The target, a DUF1330 domain-containing protein from Gammaproteobacteria: MNKKGYLLAELTITDPSVFYEDYMTKVKPILKKFEAKFLVATDSPEVIEGERVVPRVIFLEFSSVEKAREFYYSPEYEDIIDFRFKSSSAHLYILDGLPG

The starting binder, a 124-residue nanobody: QVQLVESGGGLVQAGGSLRLSCAASGFTFSVIMSGWYRQAPGKQRELVAAITSGGIAVYGDSVKGRFTISRGNAKNTVYLQMNSLSVEDTAVYYCARVERDPSDDWEEDFKVYWGQGTQVTVSS

Structure prediction before any mutation:
């Protein structure tokens, strides 16, 4: 089976010091451990339709949806996720990929 | 050297308006986000408004419809137009800019620069 897993995040940064200097510094090595591949990381998504305004979009690929869940629920991520919660608001999705 | 110069704060009666300005210079790399944050006594600093390099503006829930963030034509200055002010808007307002070192789109270092803050006081 070659189905990939994905994590899509729509973020509003509410405290850039905590988000960029604390959270990002800590999450990067965790993402590398779980072999996340960055498909999109943009601060300027082009909104084509709809009223929701999203200033930052992150789109990650994992080898499977199970791997994406392993990252999100890992002890390593659990230890640092509060830095994201107190510095941003998000809509975050884990998505099962189609066969491919 | 990065310099942020804030202006426009002060005392205003409830229902009134103020316009804050933040002029910035001295960045080595691209600024990916500019914004205004505020901190009232005893509270955490909170987002008021931010605008991305692509021109996407976002607002805190308590200021939507009353405040507008914009950039000057040359994009060196960021403005916050504050209308229909109430006592709950009293706070120190901080300009913030996020600089990204451009070695790739996501993995590089970010620097956050903060202004000294400007007091906004709304009287009843």
């Amino acid at each position: 089976m070659n189905k990939k897993g994905y994590l899509l995040a729509e973020l509003t940064i509410t405290d850039p010091s905590v988000f960029y200097e604390d959270y990002m510094t800590k999450v990067k090595p965790i993402l590398k451990k779980f072999e996340a591949k960055f498909l999109v990381a943009t601060d300027s998504p082009e909104v084509i339709e709809g009223e929701r305004v999203v200033p930052r979009v992150i789109f990650l690929e994992f080898s499977s949806v199970e791997k994406a869940r392993e990252f999100y629920y890992s002890p390593e991520y659990e230890d640092i996720i509060d830095f994201r919660f107190k510095s941003s608001s998000a809509h975050l999705y884990i998505l099962d990929g189609l066969p491919g | 050297q990065v310099q942020l110069v804030e202006s426009g704060g002060g005392l205003v009666q409830a229902g009134g308006s103020l316009r804050l300005s933040c002029a910035a210079s001295g960045f080595t790399f691209s600024v990916i986000m500019s914004g205004w944050y505020r901190q009232a006594p005893g509270k955490q600093r909170e987002l008021v408004a931010a605008i991305t390099s692509g021109g996407i503006a976002v607002y805190g829930d308590s200021v939507k419809g009353r405040f507008t963030i914009s950039r000057g034509n040359a994009k060196n200055t960021v403005y916050l137009q504050m209308n229909s002010l109430s006592v709950e808007d009293t706070a120190v307002y901080y300009c913030a800019r996020v600089e990204r070192d451009p070695s790739d789109d996501w993995e590089e270092d970010f620097k956050v620069y903060w202004g000294q803050g400007t007091q906004v006081t709304v009287s009843s």

The site centred on a helical stretch of the target that included Pro16, Ser17, Tyr20, Met24, Lys28 and Lys32. Just before it ran a loop carrying Thr14 and Asp15, and alongside lay strands bearing Phe38, Ala41, Asp43 and Arg56. Residues are numbered sequentially along each chain, with no antibody scheme applied.

Every structure and binding outcome here came from computation, not experiment. Each mutant was built on the working design, meaning the best one so far, and compared with it.

The first mutant was Val58Asn, in CDR2, where the valine had rested against the target's Thr12 and Pro55. The swap made the binder far superior to the start in predicted binding, and it was carried forward. The pose shifted, and Asn58 lay against target Thr14 and hydrogen-bonded to its backbone. In the framework, Trp114 gained a hydrogen bond to target Glu21, while Tyr37 left target Pro16. An amide can pair with exposed backbone as valine cannot, which probably helped, though the new pose may have contributed too.

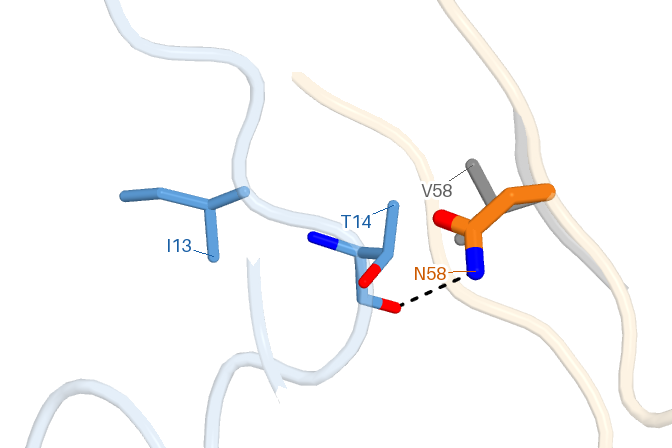
Val58Asn beside target Ile13 and Thr14, with the old binder laid onto the new pose, the old side chain gray, the new one orange and target residues blue. Only one of the repeated predictions is pictured each time, with dashes for its possible hydrogen bonds; the text goes by what most predictions agree on, which may be fewer bonds.

Asn58Asp replaced that amide, and its grip on target Thr14, with a carboxylate of similar size. Predicted affinity was lost, so the asparagine stayed. The pose moved again: Asp58 touched target Val53 instead, and the binder's Tyr37 lost hydrogen bonds to target Asp15 and Ser17. Aspartate's charged side chain cannot donate a hydrogen bond, and it may also be unwelcome near a loop that is already acidic.

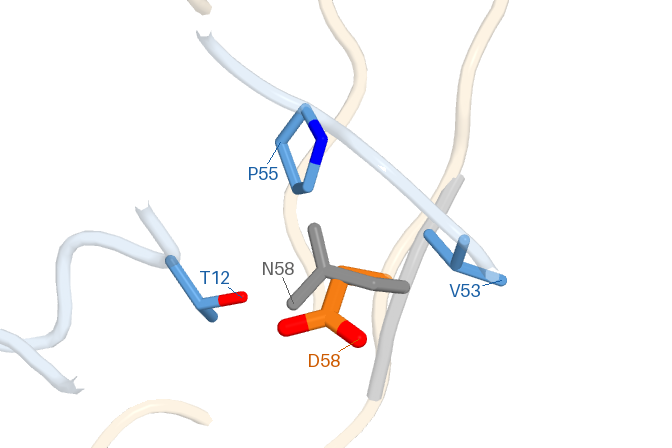
Asn58Asp with target Thr12, Val53 and Pro55, the old binder laid onto the new pose.

Val98Met and Glu107Ser came together in CDR3, where the valine had touched target Tyr20 and the glutamate target Phe38. Modelled binding improved, and both swaps entered the working design. Met98 reached across the target's Pro16, Ser17 and Tyr20, while Ser107 only grazed Phe38, which the binder's Trp106 now contacted. A longer nonpolar side chain filling space against the helix is a plausible explanation, but the two swaps were not separated.

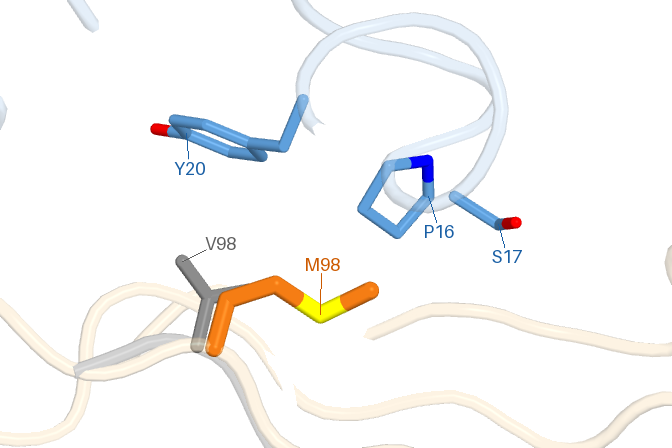
Val98Met with target Pro16, Ser17 and Tyr20.

Met98Asp exchanged the methionine spanning target Pro16, Ser17 and Tyr20 for a short acid. This mutant was predicted to be far inferior to the working design. The binder could not be placed reliably, so there were no new contacts to read. Burying a charge against proline and tyrosine rings would likely be costly, since it must shed water with no opposite charge to compensate.

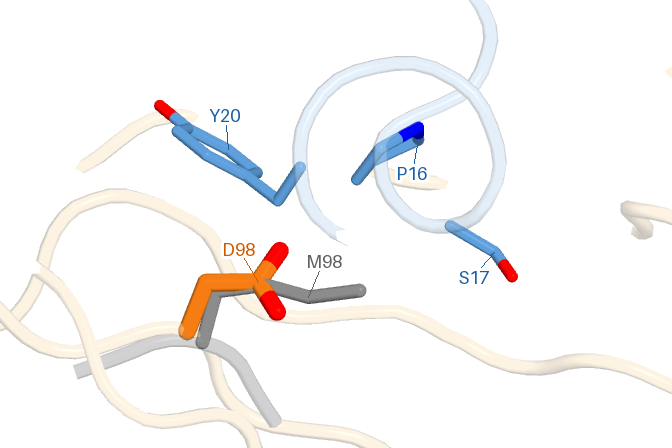
Met98Asp with target Pro16, Ser17 and Tyr20.

The next mutant paired Met33Gln in CDR1 with Phe110Tyr in CDR3. The methionine had sat against target Ile13 and Pro16, and the phenylalanine against target Tyr20, Met24 and Thr25. A great deal of computed affinity was lost. Gln33 kept only Pro16, and Tyr110 let go of Thr25. Both swaps brought polar groups into largely nonpolar contacts, so either or both could have been responsible.

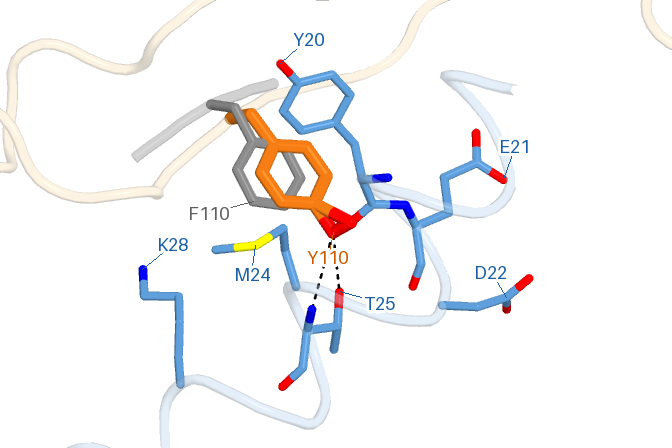
Phe110Tyr among target Tyr20, Glu21, Asp22, Met24, Thr25 and Lys28.

Phe110Tyr was then combined with Arg100Tyr, also in CDR3, changing both the ring on the target's helix and an arginine salt-bridged to target Asp43. Predicted binding deteriorated. Tyr100 found no lasting contact, and the binder's Glu108 came off target Phe38, although Tyr110 now hydrogen-bonded to the backbone of target Tyr20 and Thr25. The missing salt bridge was a likely cost, but its share could not be isolated.

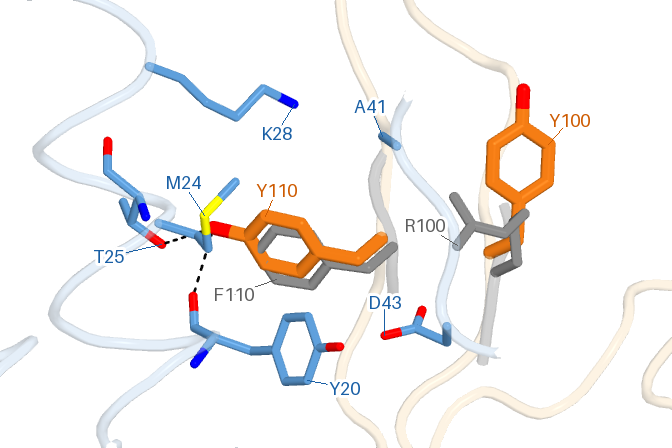
Phe110Tyr and Arg100Tyr with target Tyr20, Met24, Thr25, Lys28, Ala41 and Asp43.

Ile56Met and Phe110Met put methionines in place of a CDR2 isoleucine touching target Pro55 and the ring covering target Tyr20, Met24 and Thr25. The result was expected to bind far worse than the working design. Met56 added target Val53, but Met110 held only Tyr20. The binder's Ile32 also lost target Tyr20, and its Met98 lost target Ser17. A flexible chain may cover the helix less well than a broad ring, though Met56 could share the blame.

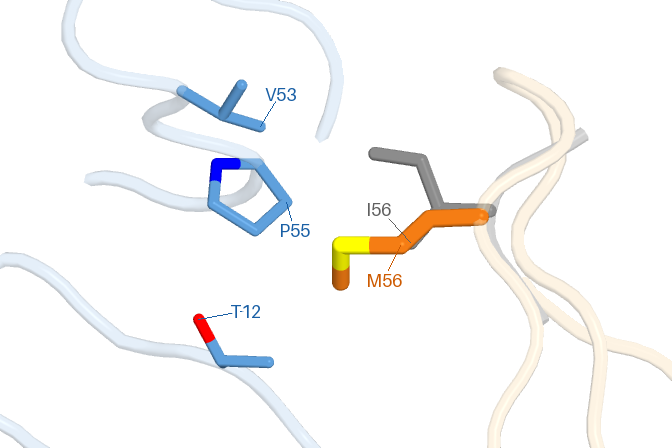
Ile56Met with target Thr12, Val53 and Pro55.

Ser107Tyr placed a large aromatic side chain where serine had just brushed target Phe38. Predicted affinity was neither gained nor lost, and the serine was retained. Tyr107 did settle against Phe38, which suggests that extra contact with that ring was worth little from this position.

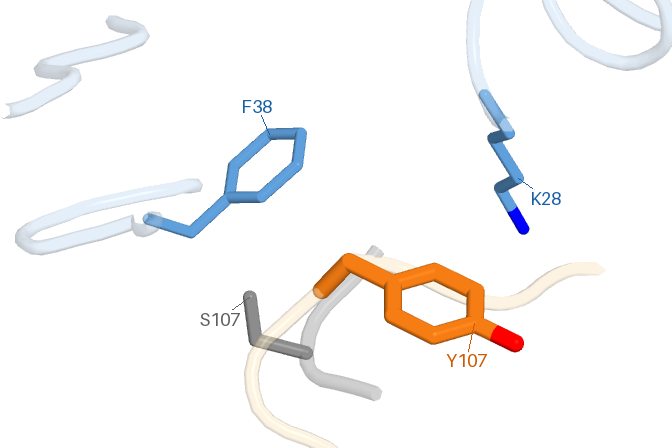
Ser107Tyr with target Lys28 and Phe38.

Arg100Lys changed the shape, but not the charge, of the residue paired with target Asp43. Computed binding deteriorated. Lys100 kept the salt bridge, hydrogen-bonded to the backbone of target Ala41 and sat near the positive charge of target Arg56, while the binder's Met98 lost target Ser17. These contacts do not clearly explain the drop. Arginine's flat, branched tip may simply fit the aspartate better than a single amine does.

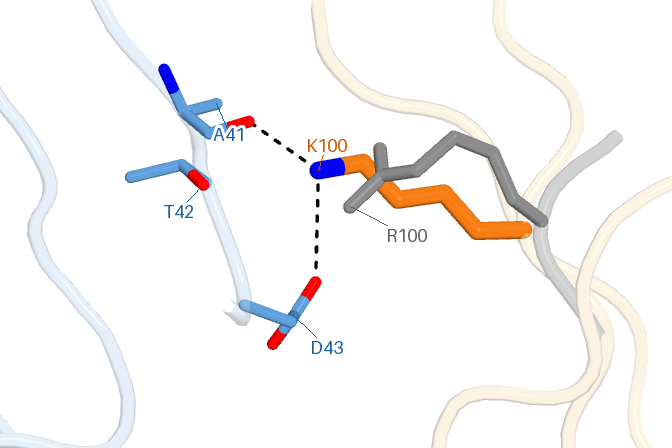
Arg100Lys with target Ala41, Thr42 and Asp43.

Ile32His in CDR1 was tried with Trp106Val in CDR3. The isoleucine had touched target Tyr20 and Asp43, and the tryptophan had spread over target Lys28, Leu31, Lys32 and Phe38. The pair made the binder inferior in modelled binding. His32 kept its neighbours and hydrogen-bonded to both, but Val106 scarcely reached Phe38, and the binder's Met98 and Phe110 each lost some contact. Giving up the broad indole surface may have outweighed anything the new hydrogen bonds offered.

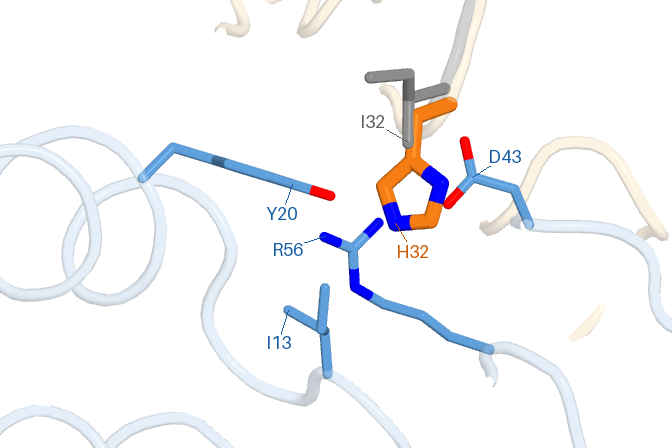
Ile32His with target Ile13, Tyr20, Asp43 and Arg56.

Glu108Trp replaced a CDR3 glutamate that lay against target Met24, Phe38 and Ala41 and formed a salt bridge with target Arg56. Predicted affinity neither rose nor fell appreciably, so the glutamate stayed. Trp108 kept Phe38 and Ala41 but gave up Met24 and the salt bridge. Perhaps burying the larger ring compensated, or perhaps the bridge had contributed little.

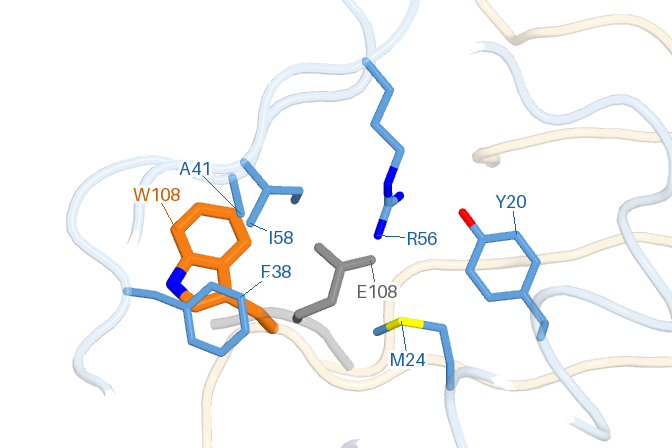
Glu108Trp with target Tyr20, Met24, Phe38, Ala41, Arg56 and Ile58.

Asp101Leu and Ser107Glu changed two CDR3 residues: an aspartate with no stable target contact and the serine at the edge of target Phe38. Modelled binding improved, and both were kept, returning position 107 to its starting residue. Glu107 now formed salt bridges with target Lys28 and Lys32, while Leu101 still had no regular partner. The binder's Arg100 gained a hydrogen bond to the backbone of target Ala41, and its Trp106 met target Lys37 and traded packing against Phe38 for a backbone-to-backbone hydrogen bond.

The charge pairing is an appealing explanation, but Glu107 had lacked those bridges earlier. Leu101 may have helped by reshaping the loop, so neither swap can take sole credit.

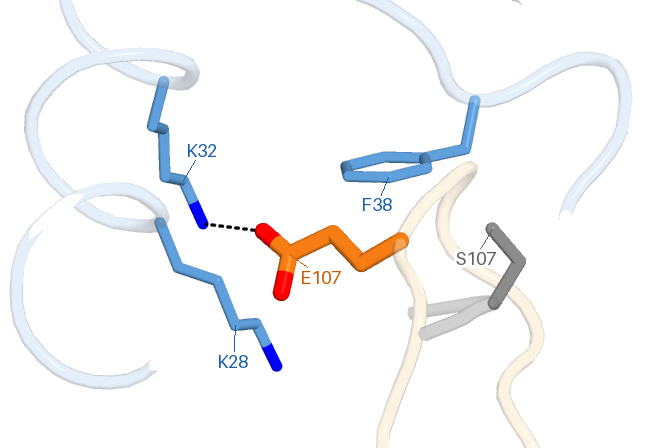
Ser107Glu with target Lys28, Lys32 and Phe38.

Thr52Asp in CDR2 came with Asp109Ile in CDR3. The threonine had only skimmed target Pro55, whereas the aspartate had a salt bridge to target Lys28. The mutant was predicted to be far inferior to the working design. Asp52 remained at the fringe of Pro55, Ile109 hardly met Lys28, and the binder's Met98, Arg100 and Phe110 all lost contacts. Breaking the charge pair probably hurt, although the new acid at 52 may have too.

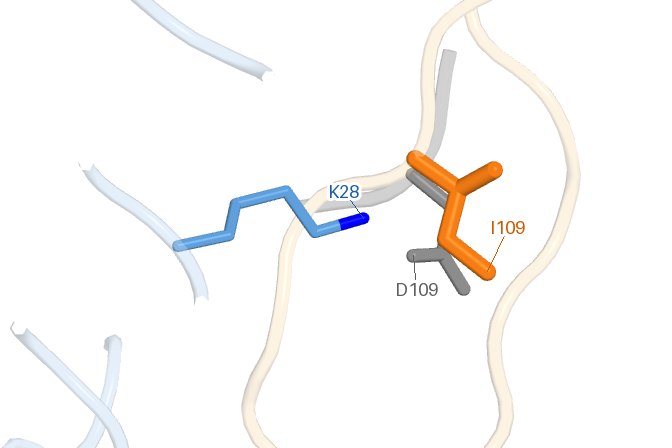
Asp109Ile with target Lys28.

Met98Val and Phe110Tyr altered two residues facing the target's helix, the first over Pro16, Ser17 and Tyr20, the second over Tyr20, Met24 and Thr25. Computed affinity fell sharply. Both new side chains kept only Tyr20 of those partners, though Tyr110 added a hydrogen bond to target Arg56. The binder's Trp106 lost its backbone bond to target Phe38, and its Glu107 lost the bridge to target Lys32. Thinner coverage of the helix seems to have unsettled other parts of CDR3.

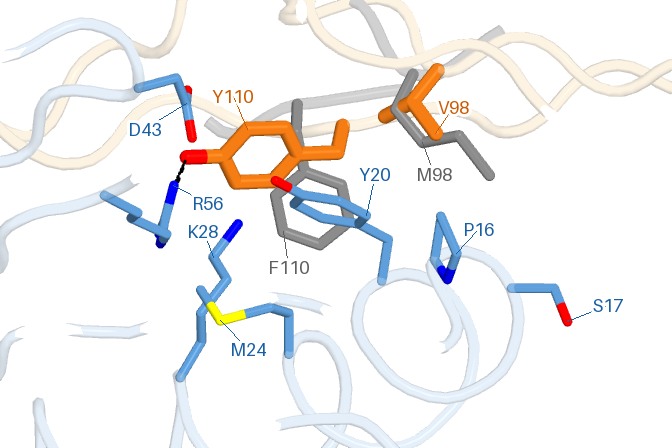
Phe110Tyr and Met98Val with target residues including Pro16, Ser17, Tyr20, Met24 and Arg56.

Asn58His and Asp109Glu changed the amide bonded to the backbone of target Thr14 and the acid paired with target Lys28. Predicted binding deteriorated. His58 still touched Thr14 but without the hydrogen bond, Glu109 preserved the salt bridge, and the binder's Met98 slipped off target Ser17. The lost hydrogen bond looks the likelier cause, in line with Asn58Asp, but a cost from the longer acid cannot be excluded.

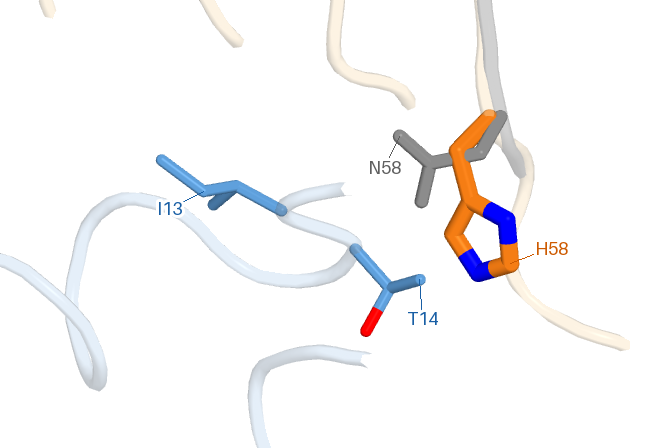
Asn58His with target Ile13 and Thr14.

Arg100Pro replaced the arginine that bridged to target Asp43, bonded to the backbone of Ala41 and sat near Arg56. In modelled binding, it left the binder far inferior to the working design. Pro100 made no persistent contact, and the binder's Met98 and Trp106 lost target Ser17 and Leu39, respectively. Proline offers neither a charge nor a hydrogen-bond donor, and its rigid ring may also have distorted the loop.

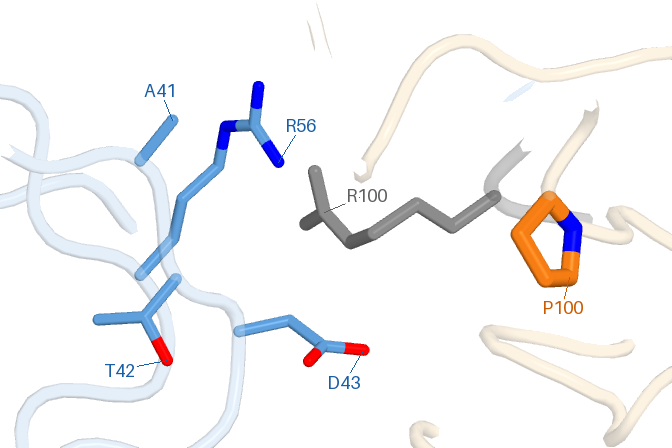
Arg100Pro with target Ala41, Thr42, Asp43 and Arg56.

The best design overall was the one produced by Asp101Leu and Ser107Glu. It differed from the start by Val58Asn, Val98Met and Asp101Leu, and it was predicted to bind far better, with a confidently modelled interface.

Its sequence: QVQLVESGGGLVQAGGSLRLSCAASGFTFSVIMSGWYRQAPGKQRELVAAITSGGIANYGDSVKGRFTISRGNAKNTVYLQMNSLSVEDTAVYYCARMERLPSDDWEEDFKVYWGQGTQVTVSS

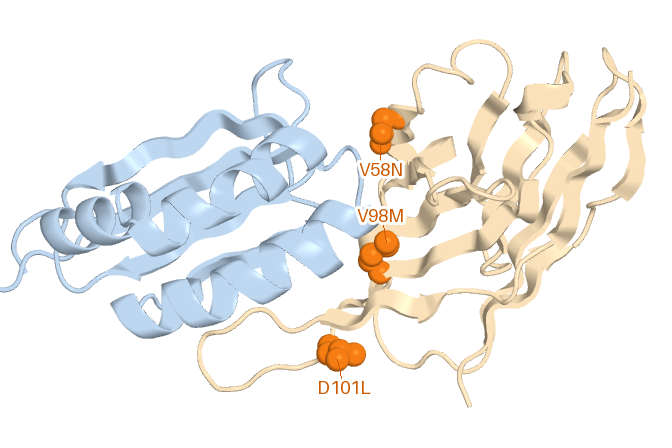
The whole final complex, with the target pale blue, the binder pale orange and the side chains that differ from the start as orange spheres.

Against this target, the predictions favor broad nonpolar coverage of the helical stretch. In the binder, that means methionine at 98 over target Pro16, Ser17 and Tyr20, and phenylalanine at 110 over target Tyr20, Met24 and Thr25. The binder's Ile32, Met33 and Trp106 supplied the surrounding contacts, although these three and Phe110 were only ever changed in pairs.

Around that core, the predictions favor well-matched polar partners: asparagine at 58 for the backbone of target Thr14, arginine at 100 for target Asp43, and probably acids at 107 and 109 for the target's Lys28 and Lys32, with leucine at 101 alongside. Aromatic bulk at 107 or 108 brought no predicted benefit. The swaps to avoid are aspartate at 58 or 98 and replacements for Arg100, even lysine. Tyrosine at 110 also deserves caution, since every mutant carrying it was predicted to bind worse.